Researcher: The target is a sigma-70 family RNA polymerase sigma factor from Actinomycetes, possibly a single domain of it. The binder is a nanobody, and both chains are numbered sequentially, without an antibody numbering scheme.

Target: EEGVEYRESLKPLLEELPPREKKILLLRFFGNMTQSQIAQEVGISQMHVSRLLARTLAQLRDKLLVEE

Starting nanobody: QVQLVETGGGLVQAGGSLRLSCAASGNISSFLILGWYRQAPGKQRELVAAILGRRITNYADSVQGRFTISRDNAKNAVYLQMNSLTPEDTAVYFCNAHRLEGPGGEILEEYWGQGTQVTVSS

Where does the nanobody sit?

Modeller: On a mostly helical surface. CDR1 and CDR2 lie against target Phe29, Leu57, Leu64 and the tail around Leu65 to Glu67, while CDR3 reaches target Arg28 and the helix carrying Leu53 and Ala54. All structures and outcomes here are computed predictions, plausible but unconfirmed by measurement.

Researcher: Do Arg55Ile in CDR2 and Ile107Thr in CDR3 hurt binding?

Modeller: Yes, they are predicted to hurt it badly. Binder Arg55 hydrogen-bonds to the backbone of target Val66, which an isoleucine side chain cannot do, while binder Ile107 only grazes target Ala54. The variant has no reliable placement, so the lost bond is just a suspect. The starting design remains the parent, the best so far.

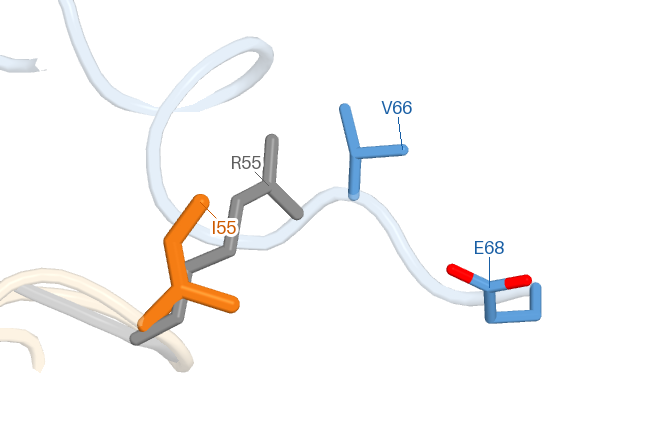
Arg55Ile near target Val66 and Glu68, with the old side chain gray, the new one orange and target residues blue. Throughout, dashed lines are the polar contacts of just the one model drawn; only those that persist from model to model count as bonds in the text.

Researcher: What would you anticipate from Ile51Tyr with Ile56Val, both in CDR2?

Modeller: A predicted decline. Binder residue 51 goes from brushing target Phe29 to no stable contact, and the smaller valine still rests on target Leu10. Binder Leu32 gains target Leu64, but binder Glu110 loses its salt bridge to target Arg28, which may be the cost.

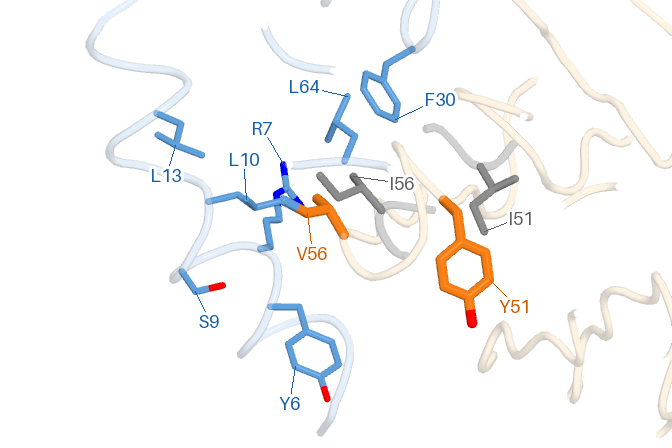
Ile56Val and Ile51Tyr with target Tyr6, Leu10, Phe30 and Leu64.

Researcher: Is Glu106Lys with Leu108Phe, in CDR3, an upgrade?

Modeller: No, a large predicted downgrade, with no dependable docking. In the parent, binder Glu106 skims target Ala54, and binder Leu108 nestles against target Leu53, Ala54 and Leu57. Lysine might be repelled by nearby target Arg51, but either edit could be responsible.

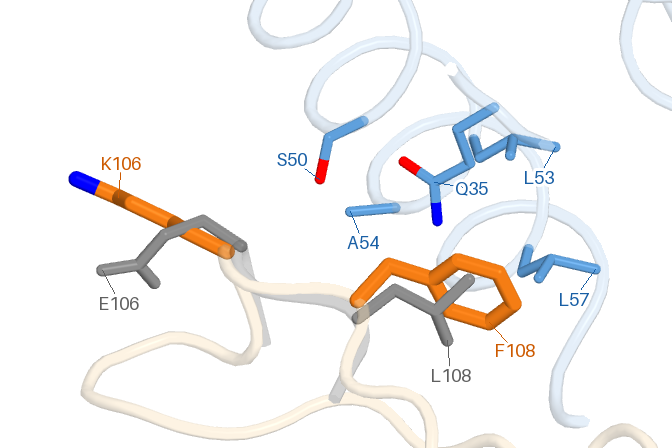
Leu108Phe and Glu106Lys with target Leu53, Ala54 and Leu57.

Researcher: Your verdict on Glu106Asp with Ile107Phe in that loop: help, hindrance or neither?

Modeller: A hindrance, the model says. Both positions touch target Ala54 lightly before and after, with the aspartate also brushing target Arg51 and the ring brushing target Ser50. Binder Ile56 even gains target Tyr6 and Phe29, so the contacts don't explain the decline.

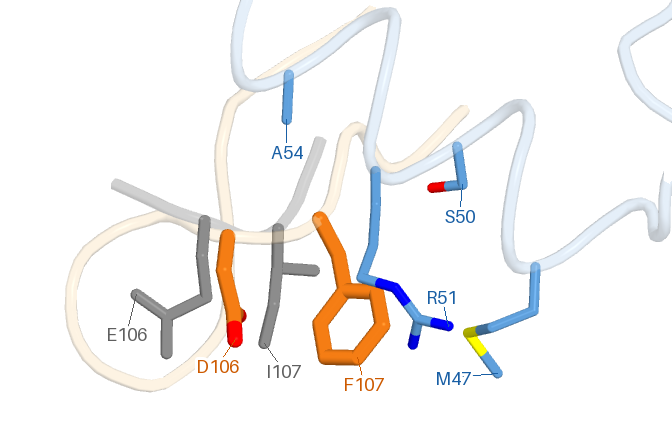
Ile107Phe and Glu106Asp near target Ser50, Arg51 and Ala54.

Researcher: Does Arg54Tyr in CDR2, with His98Glu in CDR3, hurt binding?

Modeller: No, it is predicted to help, and this variant becomes the parent. The tyrosine gives up a salt bridge to target Glu67, but keeps the backbone bond to target Leu64 and lies along Leu65, Val66 and Glu67. The glutamate turns a hydrogen bond with target Arg28 into a salt bridge and also bonds to target Gln35. Around that arginine, binder Tyr37 and Ile33 make new contacts as binder Glu110 lets go. Both edits look chemically apt, and their shares can't be separated.

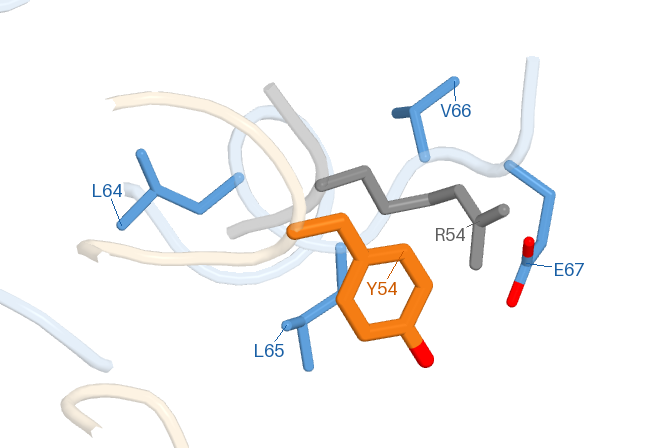
Arg54Tyr alongside target Leu64, Leu65, Val66 and Glu67.

Researcher: What do you expect from Leu52Trp in CDR2 with Leu108Phe in CDR3?

Modeller: Essentially no predicted change, so the parent stays. The pose shifts, and the tryptophan keeps target Phe29 while exchanging Leu64 for Leu10, Leu25 and Phe30. The phenylalanine retains leucine's hydrophobic partners but loses its backbone bonds to target Gln35 and Ser50. Gains and losses may cancel.

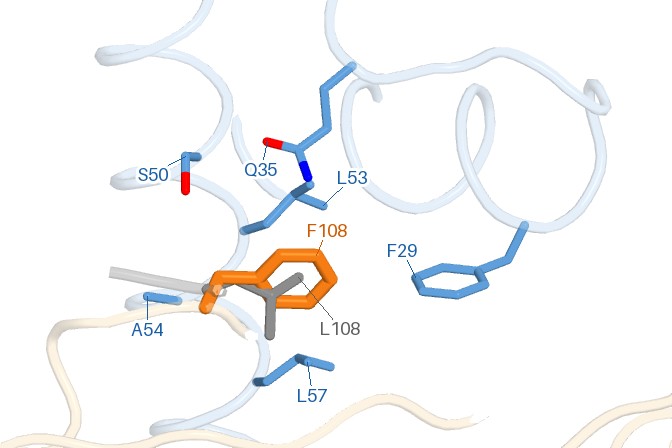
Leu108Phe among target Gln35, Ser50, Leu53, Ala54 and Leu57.

Researcher: Is Tyr54Arg in CDR2, with Glu106Tyr in CDR3, an upgrade?

Modeller: No, a predicted downgrade. Arginine recovers the salt bridge to target Glu67 but loses target Val66, and binder residue 106 only grazes target Arg51 and Ala54 either way. The ring's coverage may be worth more than the charge pair, though removing the acid could also matter.

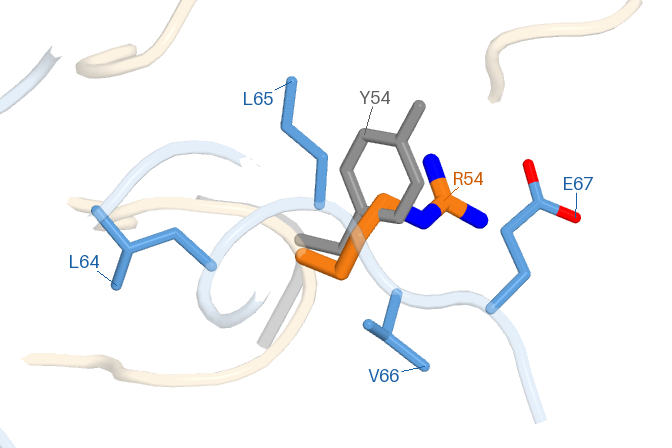
Tyr54Arg beside target Leu64, Leu65, Val66 and Glu67.

Researcher: How do you judge Tyr54Asp in CDR2 with Leu108Gly in CDR3?

Modeller: A major hindrance in the prediction, which finds no convincing complex. The edits remove both the ring lying on the target's tail and the leucine covering target Leu53, Ala54 and Leu57, plausibly weakening two separate anchors.

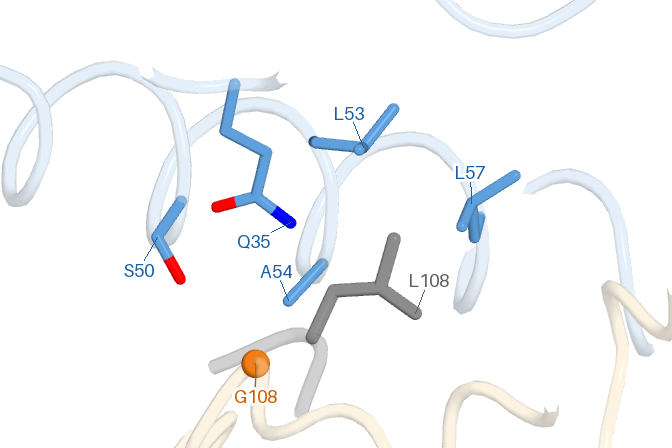
Leu108Gly with target Leu53, Ala54 and Leu57.

Researcher: Does Tyr54Asp hurt when paired with Glu106Tyr?

Modeller: Yes, predicted binding falls sharply. The aspartate holds target Leu64 and Leu65 and bonds to the Val66 backbone, but no longer lies against Val66 and Glu67. Binder residue 106 stays peripheral. This variant differs from the Tyr54Arg one only at binder position 54, so aspartate fares worse there than arginine, perhaps because the target's tail is acidic.

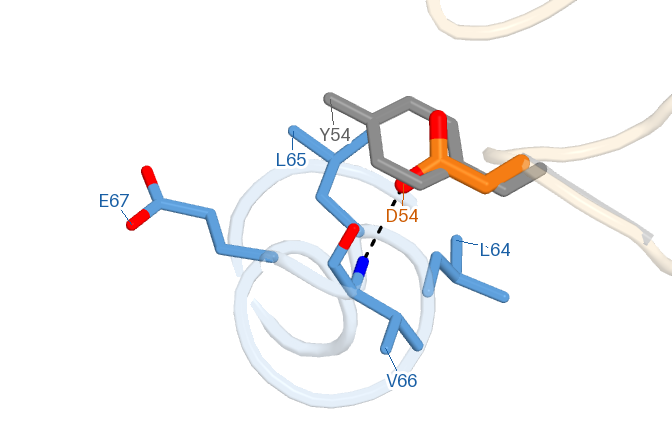
Tyr54Asp next to target Leu64, Leu65, Val66 and Glu67.

Researcher: What would you anticipate from Ile56Pro in CDR2 with Leu100His in CDR3?

Modeller: A steep predicted decline, without a trustworthy pose. In the parent, binder Ile56 covers target Leu10 and Phe29, and binder Leu100 covers target Ala54 and Ala58. Proline may distort its loop, and polar histidine may suit the alanine surface poorly.

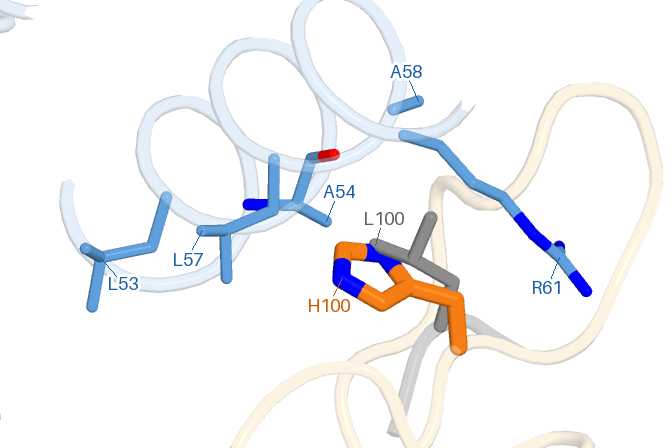
Leu100His near target Ala54, Leu57 and Ala58.

Researcher: Is Ser29Phe in CDR1, with Asn96Tyr in CDR3, an upgrade?

Modeller: No, the model expects a downgrade. Binder residue 29 merely brushes target Leu65 in either form. Asparagine hydrogen-bonds to target Arg28, whereas the bulkier tyrosine hardly reaches it, and binder Leu108 loses a backbone bond to target Ser50. Those missing bonds are a plausible cause.

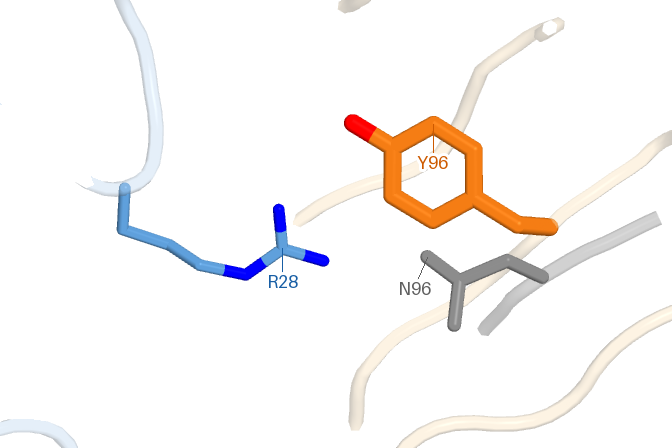
Asn96Tyr beside target Arg28.

Researcher: Help, hindrance or neither for Ile51Phe in CDR2 with Glu109Arg in CDR3?

Modeller: A predicted help, making this the new parent. Binder residue 51 still only skims target Phe29, and binder residue 109 has no lasting contact before or after, so the benefit seems indirect. Binder Leu32 gains target Leu64, and framework residues Tyr37 and Arg45 engage target Thr34 and Gln37 respectively, although binder Ala50 leaves target Phe29.

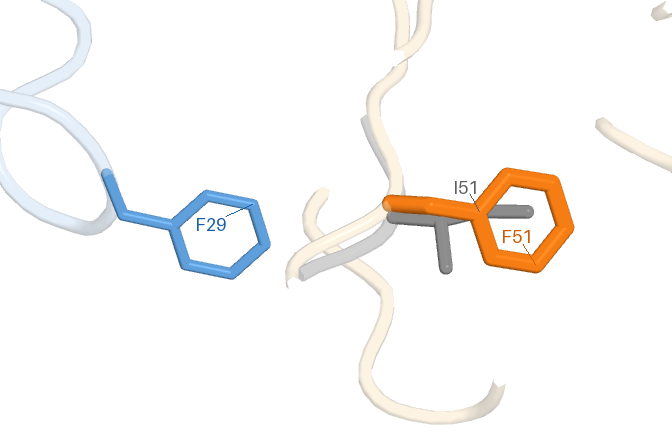
Ile51Phe near target Phe29.

Researcher: Do Tyr54Phe and Asn58Gly, in CDR2, hurt binding?

Modeller: Yes, severely, by the prediction. Phenylalanine keeps most of tyrosine's contacts, dropping target Val66. Glycine forfeits asparagine's packing on target Phe29 and its hydrogen bonds to the Phe29 backbone and target Asn32. That looks like the greater loss, though binder Arg55 and Asn73 also lose bonds to the target's tail.

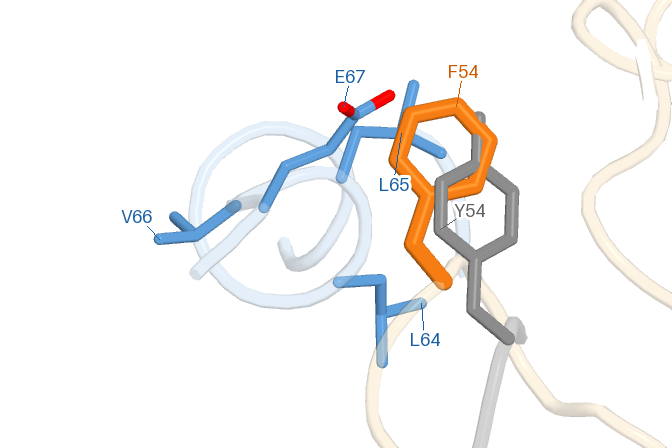
Tyr54Phe along target Leu64, Leu65, Val66 and Glu67.

Researcher: What do you expect from Ser29Trp in CDR1 with Glu98Phe in CDR3?

Modeller: A large predicted decline. Tryptophan, like serine, just grazes target Leu65. Phenylalanine leans on target Arg28 but cannot replace glutamate's salt bridge to it or the hydrogen bond to target Gln35, and the recently gained framework contacts disappear. I infer that this polar spot prefers an acid.

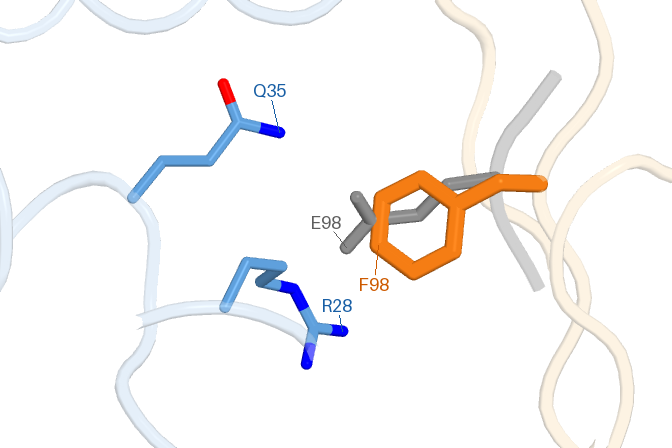
Glu98Phe with target Arg28 and Gln35.

Researcher: Is Ser30Asp in CDR1, with Tyr54Asp in CDR2, an upgrade?

Modeller: No, a predicted downgrade. Binder residue 30 remains at the fringe of target Leu65. Aspartate at binder position 54 keeps target Leu64 and Leu65 but loses Val66 and Glu67, and binder Arg55 and Asn73 release their bonds to the tail. Again, a short acid seems a poor match for that acidic stretch.

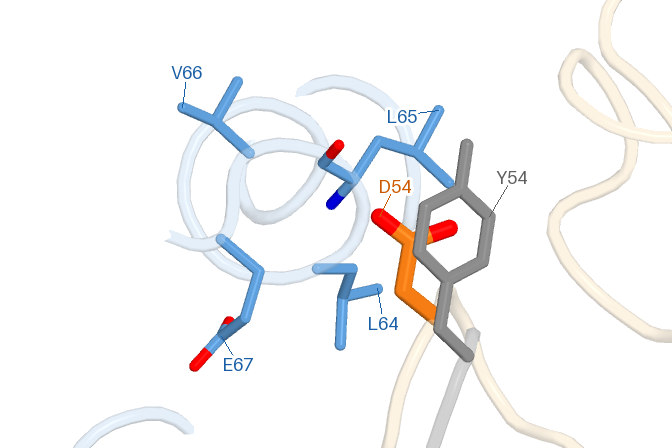
Tyr54Asp facing target Leu64, Leu65, Val66 and Glu67.

Researcher: Your verdict on Ile56Leu in CDR2 with Ile107Val in CDR3?

Modeller: A help in the model, and it becomes the parent. Leucine keeps target Tyr6, Arg7 and Leu10 while giving up Phe29. Valine settles against target Arg51, where isoleucine only brushed several residues, and binder Glu106 forms a salt bridge with that arginine. The closer fit there may explain the gain, but neither edit is seen alone.

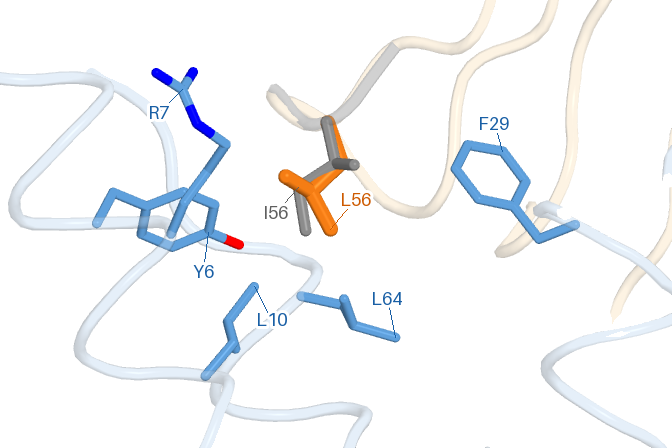
Ile56Leu with target Tyr6, Arg7, Leu10 and Phe29.

Researcher: Does Ile33Asp in CDR1, with Tyr54Val in CDR2, hurt binding?

Modeller: Yes, heavily in the prediction, and no reliable pose emerges. Binder Ile33 lies against target Arg28. An acid might seem suitable there, but it removes hydrophobic packing and puts more negative charge around an arginine already paired with binder Glu98. Valine also offers the target's tail much less surface than tyrosine.

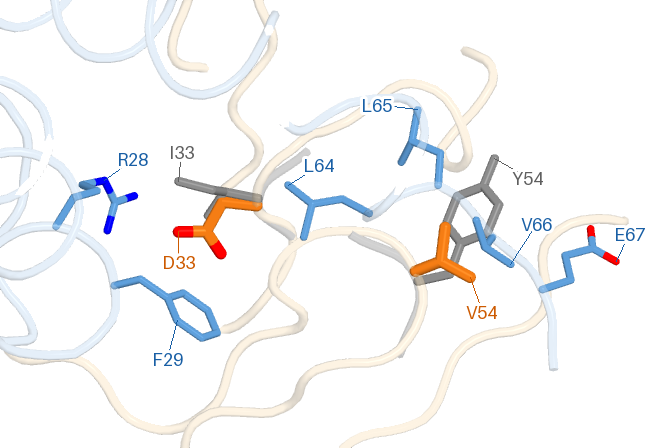
Tyr54Val and Ile33Asp laid onto the parent's pose, with target Arg28, Phe29 and Leu64 to Glu67.

Researcher: What would you anticipate from Gly105Ile with Leu108Asp, in CDR3?

Modeller: A severe predicted decline, with the placement uncertain. Aspartate would put a charge against target Leu53, Ala54 and Leu57, where leucine fits, and burying it is probably costly. Binder Gly105 hardly touches target Ala54, but a branched replacement could strain the loop.

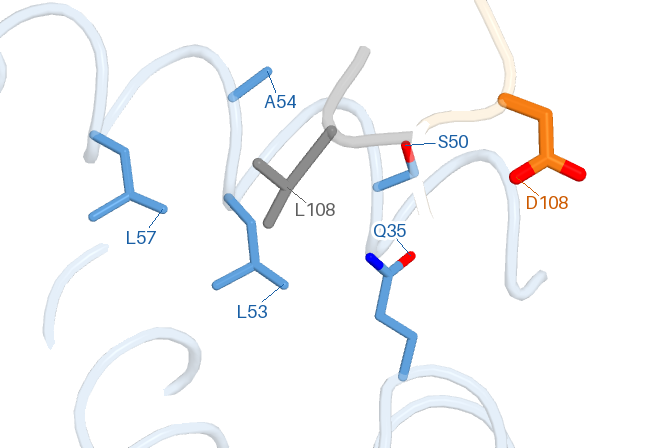
Leu108Asp laid onto the parent's pose, with target Leu53, Ala54 and Leu57.

Researcher: Is Tyr54Val with Arg55Thr, in CDR2, an upgrade?

Modeller: No, a large predicted downgrade. Valine retains only target Leu65, losing even the backbone bond to Leu64. Threonine makes no sustained contact where arginine reaches target Tyr6 and Glu68, and the salt bridge from binder Glu106 to target Arg51 also goes. Both side chains seem too short for this edge of the site.

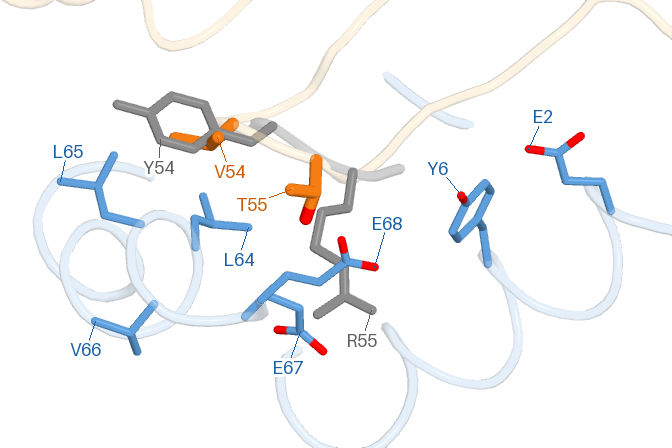
Tyr54Val and Arg55Thr with target Tyr6 and Leu64 to Glu68.

Researcher: Which design comes out best overall?

Modeller: The one carrying Ile51Phe, Arg54Tyr, Ile56Leu, His98Glu, Ile107Val and Glu109Arg. It is predicted to bind far better than the start, with a confidently modelled interface.

Its sequence: QVQLVETGGGLVQAGGSLRLSCAASGNISSFLILGWYRQAPGKQRELVAAFLGYRLTNYADSVQGRFTISRDNAKNAVYLQMNSLTPEDTAVYFCNAERLEGPGGEVLREYWGQGTQVTVSS

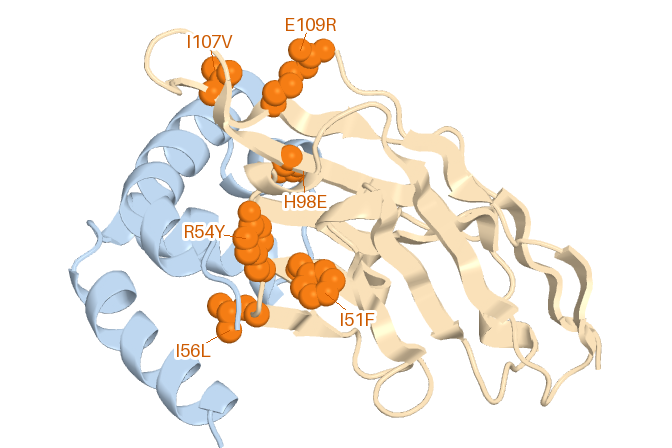
The final complex, with the target pale blue, the binder pale orange and side chains that differ from the start as orange spheres.

Researcher: What does this target want from a binder?

Modeller: The predictions favor hydrophobic packing around a polar center. At that center, target Arg28 takes an acid at binder position 98, hydrogen bonds from binder Asn96 and Tyr37, and packing from binder Ile33. Binder Asn58 supplies further hydrogen bonds to target Phe29 and Asn32.

Around it, they favor leucines at binder positions 32, 52, 56, 100 and 108, although aromatics at 52 and 108 together are tolerated. The target's tail suits tyrosine at binder position 54 and a long arginine at 55, while target Arg51 suits binder Glu106 and Val107.

Since the edits come in pairs, single-position preferences remain inferences. The predictions argue against short or acidic side chains at binder position 54, aromatics replacing the polar residues at 96 and 98, and charge, glycine or proline where the binder's hydrophobic side chains meet the target.